Mutating a minibinder against a Zetaproteobacteria pyrophosphokinase

The target was 2-amino-4-hydroxy-6-hydroxymethyldihydropteridine pyrophosphokinase from Zetaproteobacteria.

Target sequence: MKQVLIGMGSNIDAEMHLTKAAIAVRACFGEVVFSSVYQSPAIGMDGDDFLNACCLFDSDLTGEMLTSKLKMLEDAQGRDRSKGSWKPRTLDLDMLMYDGCVIDDELYRYAHACVPASEIVDIKMPDDCLGVVEKLELRL

Starting binder sequence: NSSSEEEEEDIDYIIKLFEKKSEDASNREELEEVAIEVVRLAKKKGMDSDEAIEVVFYLYDEFIENQ

Predicted starting complex, target first:
Amino acid sequence: MKQVLIGMGSNIDAEMHLTKAAIAVRACFGEVVFSSVYQSPAIGMDGDDFLNACCLFDSDLTGEMLTSKLKMLEDAQGRDRSKGSWKPRTLDLDMLMYDGCVIDDELYRYAHACVPASEIVDIKMPDDCLGVVEKLELRL
Amino acid sequence: NSSSEEEEEDIDYIIKLFEKKSEDASNREELEEVAIEVVRLAKKKGMDSDEAIEVVFYLYDEFIENQ
Repeated sequence: MKQVLIGMGSNIDAEMHLTKAAIAVRACFGEVVFSSVYQSPAIGMDGDDFLNACCLFDSDLTGEMLTSKLKMLEDAQGRDRSKGSWKPRTLDLDMLMYDGCVIDDELYRYAHACVPASEIVDIKMPDDCLGVVEKLELRL
Repeated sequence: NSSSEEEEEDIDYIIKLFEKKSEDASNREELEEVAIEVVRLAKKKGMDSDEAIEVVFYLYDEFIENQ
């Protein structure tokens, strides 16, 4: 089994979409460890602050199979059938680590990634992560 | 086609199971556990996990919206 770290984010109905993502991830991947949920200020006109978290699990799936599965989970939560069009950005699921190796440097670049990740994997915190985050009481 | 009829039976199974199990859910955490369990049971019955998740999310959303 291979260690996988996923970054999770949403800025539209973010508590609901992160909660549903956690449901799906647990249902699909079994034992999953979640970080705290963190908030960063919204910049712009379209609503809520960004909420971010990370999750960690072991999987026998290949990186390609995991990427495909994550896209399907994003699609399941981005559909608004009542309006007849897609609403992308309701949920982002990004693979940050695969097989114990960092595969996306976002993990070290942004506070919304490195701060939640540091709760559940042993990483060296960068001195100058971009952005600010605040821990929320919401538990995934 | 036979795929359409099988899909209707799978959806009905999920609806009945979700409604039964959610009767005892008194908070969000318990409802989340119901959702997880229903998806897992649907998978055991042979339903595709992505399809099961989509149906469960529809029911979850309706439950939240109708409170």

All structures and binding outcomes here were computed predictions, not laboratory measurements.

The first step was Tyr58→Glu, which probably made a stronger binder than the starting design. Neither side chain, on the binder's third helix, made steady contact with the target, so the contacts did not explain the gain. This variant became the baseline, the design on which further mutations were made.

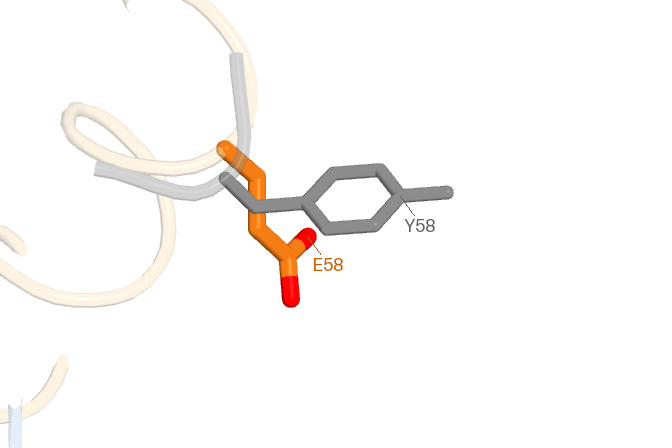
Tyr58→Glu, with no target residue near enough to draw; close-ups show old side chains in gray, new ones in orange and target residues in blue. The close-ups each come from a single predicted structure, whose polar contacts are dashed; only those that persist from model to model count as bonds in the text.

With Ile53→Leu/Phe57→Ile, the target was predicted to find the binder a far looser partner. On helix 3, Ile53 had rested on target Ala24, and Phe57 on target Lys20, Ile23 and Gln77. The variant could not be placed reliably, so neither mutation could be singled out. Both were dropped.

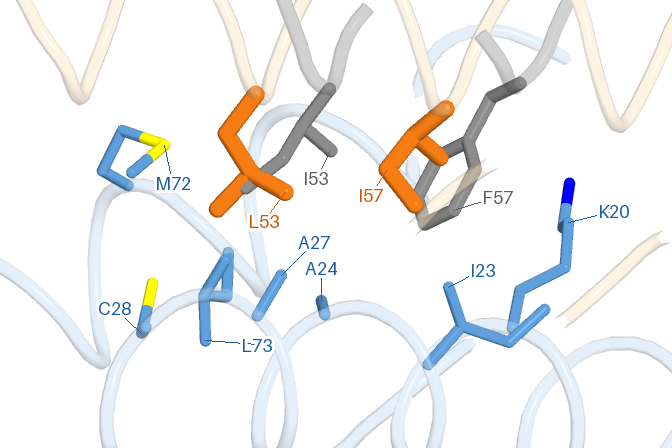
Ile53→Leu/Phe57→Ile, with target Lys20, Ile23, Ala24 and Met72.

One would have expected the next variant, Tyr60→Phe, to bind more tightly than the baseline. The tyrosine, on helix 3, had lain against target Lys20 and Ile23, whereas phenylalanine met Met16 and Ile23. Removing the hydroxyl plausibly suited these nonpolar neighbors, and Phe60 was kept.

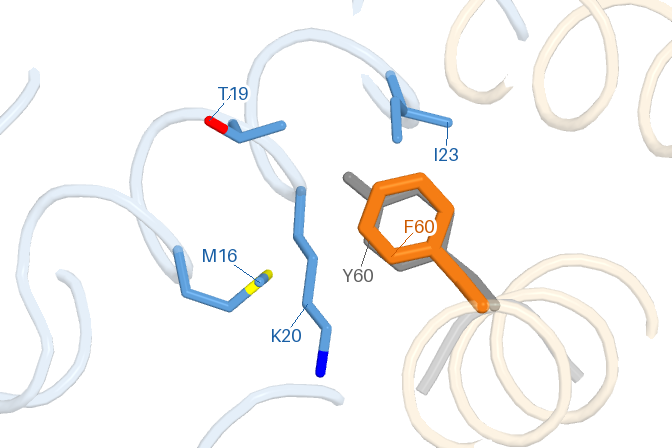
Tyr60→Phe, with target Met16, Thr19, Lys20 and Ile23.

For Phe57→Trp, predicted affinity fell steeply from the baseline. Phenylalanine's contacts with target Lys20, Ile23 and Gln77 gave way to an uncertain binding arrangement. The larger indole may not have fitted among them, and Phe57 stayed.

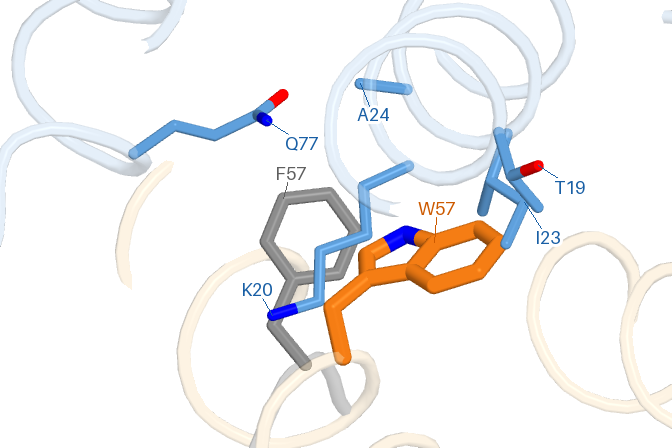
Phe57→Trp laid onto the earlier pose, with target Lys20, Ile23, Ala24 and Gln77.

The computed verdict on Ser49→Glu was an improved binder. Serine, on helix 3, had hydrogen-bonded to target Lys69. Glutamate formed a salt bridge with that lysine and also reached target Cys28, so its charge and length both seemed useful. It joined the baseline.

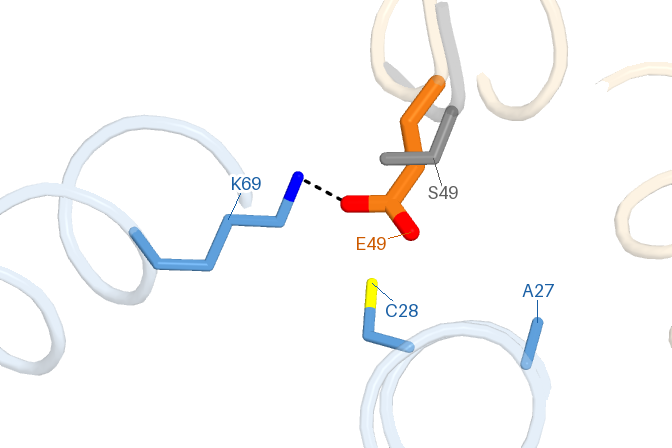
Ser49→Glu, with target Ala27, Cys28 and Lys69.

By the model's reckoning, Ala35→Leu/Arg40→Phe, both on helix 2, made a much weaker binder. Leucine retained alanine's contact with target Ile23. Phenylalanine, however, could not replace arginine's hydrogen bond to the backbone of target Arg26, and made no steady contact. Binder Arg28 gained a hydrogen bond to target Thr19. The lost backbone bond was a plausible cause, though leucine's bulk could also have mattered. The pair was discarded.

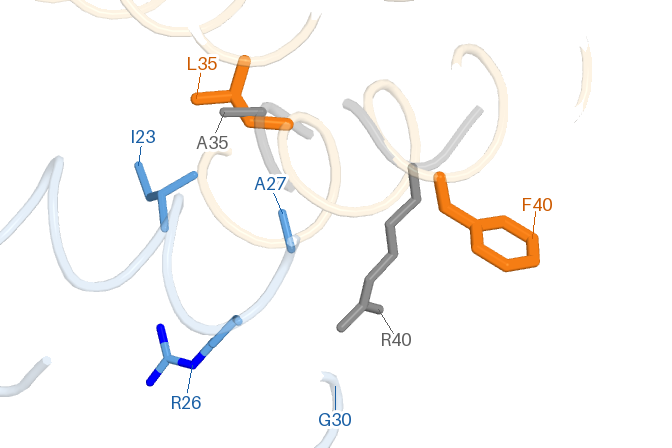
Ala35→Leu/Arg40→Phe, with target Ile23, Arg26, Ala27 and Gly30.

Versus the baseline, Tyr13→Trp/Arg28→Gln was probably the stronger binder. Position 13, on helix 1, had no lasting target contact before or after. On helix 2, Arg28 had grazed target Glu15 and Met16, and glutamine grazed Met16 and Thr19. Such faint contacts explained little, and neither mutation could be credited alone. Both were carried forward.

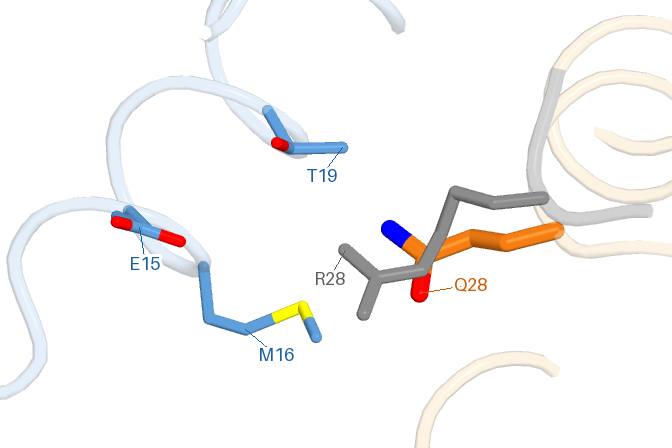
Arg28→Gln, with target Glu15, Met16 and Thr19.

With Ser2→Pro, the target was predicted to find an essentially unchanged partner. Neither residue engaged the target from this loop at the binder's amino terminus, and serine was retained.

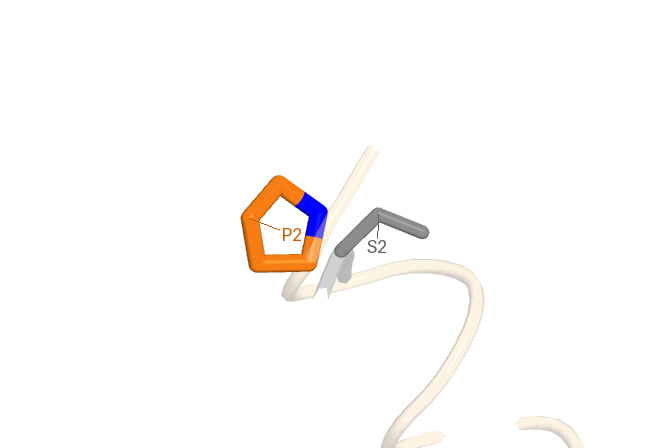
Ser2→Pro, with no target residue close enough to draw.

One would have expected Ile36→Trp to bind far more weakly than the baseline. Isoleucine, on helix 2, had nestled against target Ile23, Arg26 and Ala27, while the variant had no dependable placement. Tryptophan was probably too large for this spot against the target helix, and it was not kept.

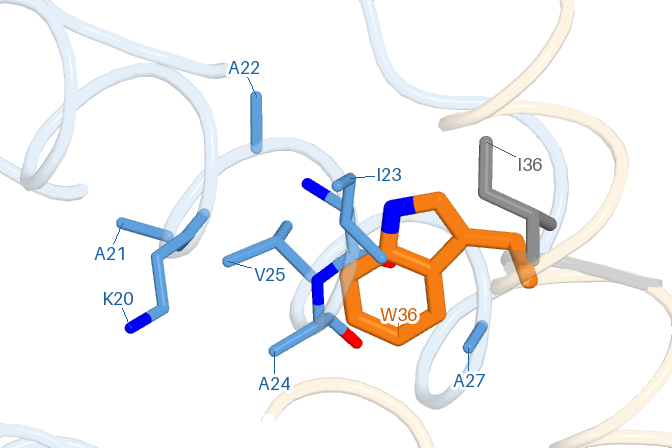
Ile36→Trp laid onto the earlier pose, with target Ile23, Ala24 and Ala27.

Ile53→Trp brought a large decline in predicted affinity. Isoleucine had sat against target Ala24, and with tryptophan the model settled on no convincing complex. A small target residue evidently did not guarantee room for a large partner. Ile53 remained.

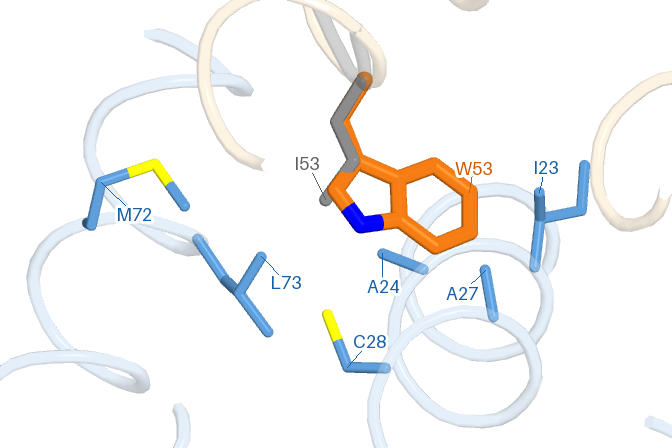
Ile53→Trp laid onto the earlier pose, with target Ala24, Cys28, Met72 and Leu73.

The computed verdict on Gln28→Leu/Ile36→Met was a badly impaired binder. Leucine turned glutamine's glancing contacts into packing against target Glu15 and Thr19, and binder Glu32 gained a salt bridge with target Arg26. Methionine kept target Ile23 and Arg26 but lost Ala27. Binder Val39 also lost Ala27, and Arg40 lost its backbone hydrogen bond. Loosening around that alanine may have outweighed the new contacts, and neither mutation was adopted.

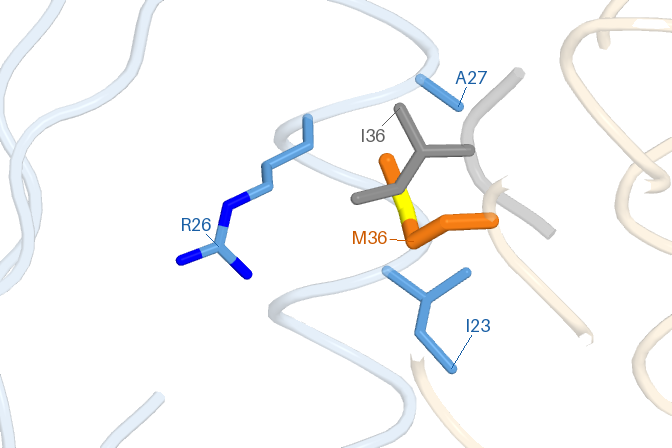
Ile36→Met, with target Ile23, Arg26 and Ala27.

By the model's reckoning, Glu32→Trp was a far weaker binder than the baseline. Glutamate, on helix 2, had lain against target Thr19 and Ile23, and the variant's position on the target was unresolved. A rigid ring perhaps could not lie where the slender, flexible chain had. Glu32 stayed.

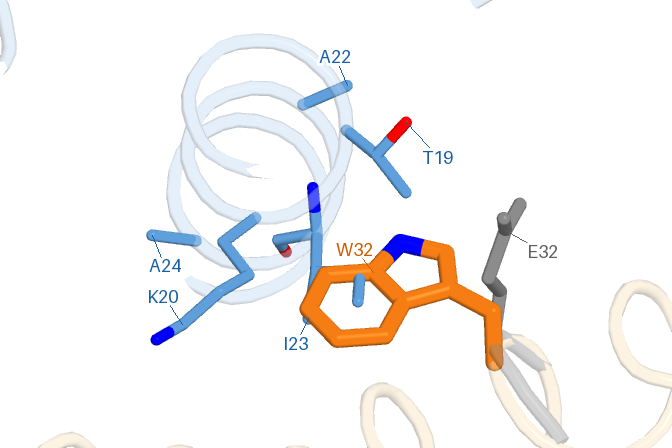
Glu32→Trp laid onto the earlier pose, with target Thr19, Lys20 and Ile23.

Versus the baseline, Glu54→Lys/Ile64→Val, both on helix 3, was probably about as good a binder. Lysine leaned on target Ala76, which glutamate had only brushed, and valine skimmed target Met16 as isoleucine had. Tolerance of a charge reversal and a trimmed side chain suggested peripheral positions. The baseline was unchanged.

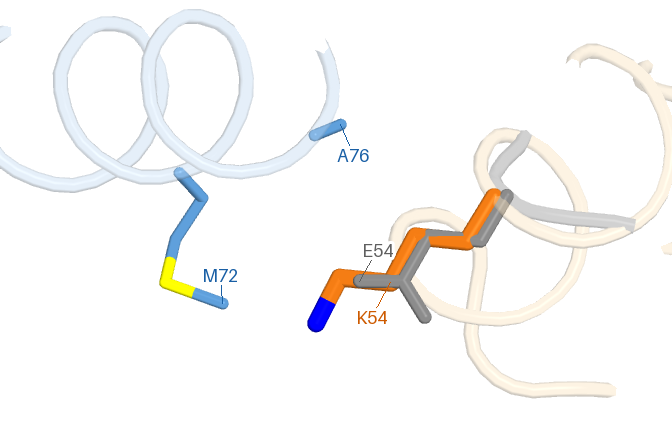
Glu54→Lys, with target Met72 and Ala76.

Given Asp50→Trp/Phe60→Ile, the target was predicted to find a much looser partner. On helix 3, tryptophan touched target Lys69 and Met72 but gave up aspartate's salt bridge to that lysine. Phe60 had by then covered target Met16, Lys20 and Ile23, whereas isoleucine scarcely reached Ile23. Binder Ala35 and Phe57 also lost Ile23, and Glu32 lost target Thr19. Weakened packing around Ile23 was a likely cause, though the mutations were not separated. Both were dropped.

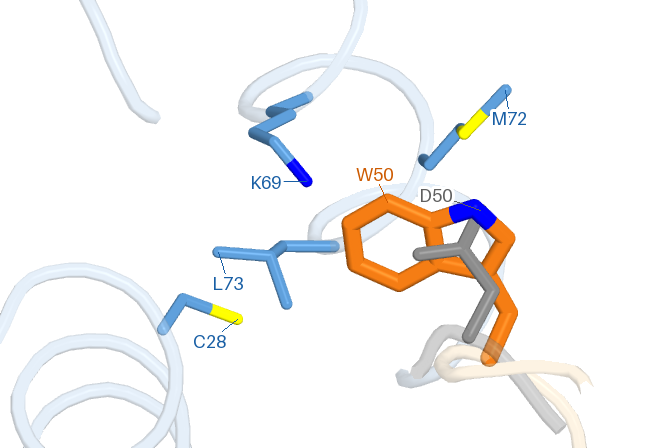
Asp50→Trp, with target Cys28, Lys69, Met72 and Leu73.

One would have expected Glu49→Asp/Phe57→Met to bind much more weakly. Glu49 had reached target Cys28 and Lys69, and Phe57 had touched target Lys20, Ile23, Ala76 and Gln77. No trustworthy arrangement emerged for the variant. The shorter acid, the missing ring or both could have been responsible, and the baseline stood.

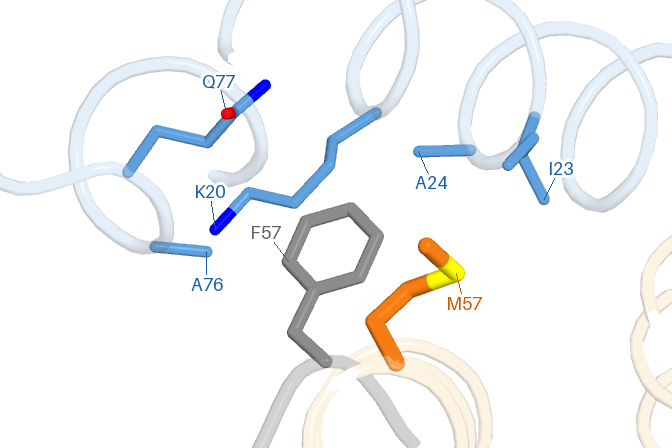
Phe57→Met, with target Lys20, Ile23, Ala76 and Gln77.

For Asp50→Tyr/Phe57→Val, predicted affinity showed no real departure from the baseline. Valine kept only target Lys20 among the ring's partners. Tyrosine exchanged the salt bridge to target Lys69 for a hydrogen bond and packed against Lys69, Met72 and Leu73. Elsewhere, binder Glu33 paired with target Arg26, Ile53 reached target Leu73, and Phe60 reached target Thr19. Meanwhile, binder Ile36 lost target Ala27, Glu49 lost target Cys28, and Arg40 lost its backbone bond. Gains apparently offset losses, so neither Phe57 nor that bond was indispensable. The pair was not adopted.

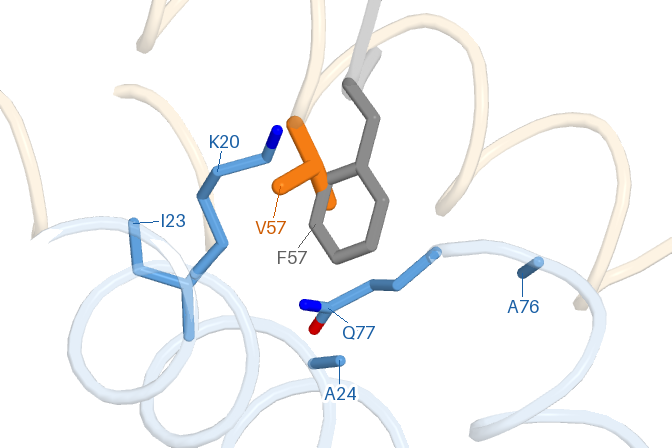
Phe57→Val, with target Lys20, Ile23, Ala76 and Gln77.

The computed verdict on Ile36→Val/Val39→Ile was an improved binder. These mutations effectively moved a methyl group one turn along helix 2. Position 36 still met target Ile23, Arg26 and Ala27, and position 39 still met Ala27. Binder Glu49 and Ile53 gained contact with target Met72, while Asp50 lost its salt bridge to target Lys69. The pair may have let the helices settle more snugly, and both were kept.

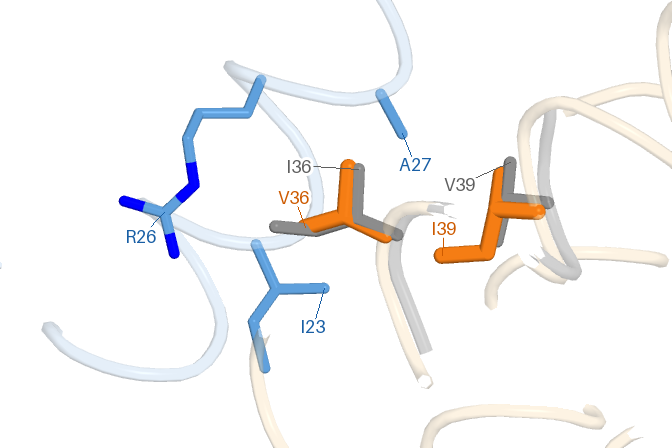
Ile36→Val/Val39→Ile, with target Ile23, Arg26 and Ala27.

That variant was the best design overall, with a confidently modelled interface and far stronger predicted binding than the start. It carried Tyr13→Trp/Arg28→Gln/Ile36→Val/Val39→Ile/Ser49→Glu/Tyr58→Glu/Tyr60→Phe.

Final binder sequence: NSSSEEEEEDIDWIIKLFEKKSEDASNQEELEEVAVEVIRLAKKKGMDEDEAIEVVFELFDEFIENQ

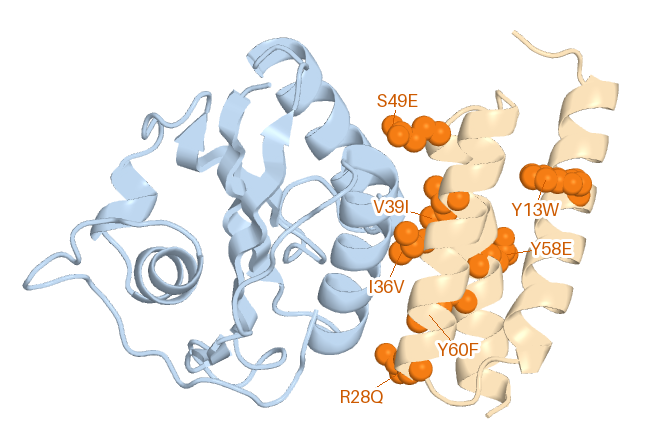
The final complex, with the target in pale blue, the binder in pale orange and side chains that differ from the start as orange spheres.

For this target, the predictions favored close nonpolar packing from binder helices 2 and 3 around target Ile23, Ala24 and Ala27, extending to Met16 and Met72. That meant compact, branched side chains at binder positions 36, 39 and 53, with Ala35 and the flexible Glu32 alongside. Phenylalanine was preferred to tyrosine at position 60. It also suited position 57, where valine was tolerated in company with Tyr50.

Around this core, the favored design paired binder Glu49 with target Lys69 and binder Asp61 with target Lys20, while binder Arg40 and Lys43 hydrogen-bonded to the backbone of target Arg26 and Ala27, respectively. Asp61 and Lys43 were never varied, so their importance was untested. The clearest thing to avoid was excess bulk, since tryptophan alone at binder position 32, 36, 53 or 57 sharply weakened predicted binding. The predictions also cautioned against accepting new peripheral contacts at the expense of packing on target Ile23 and Ala27.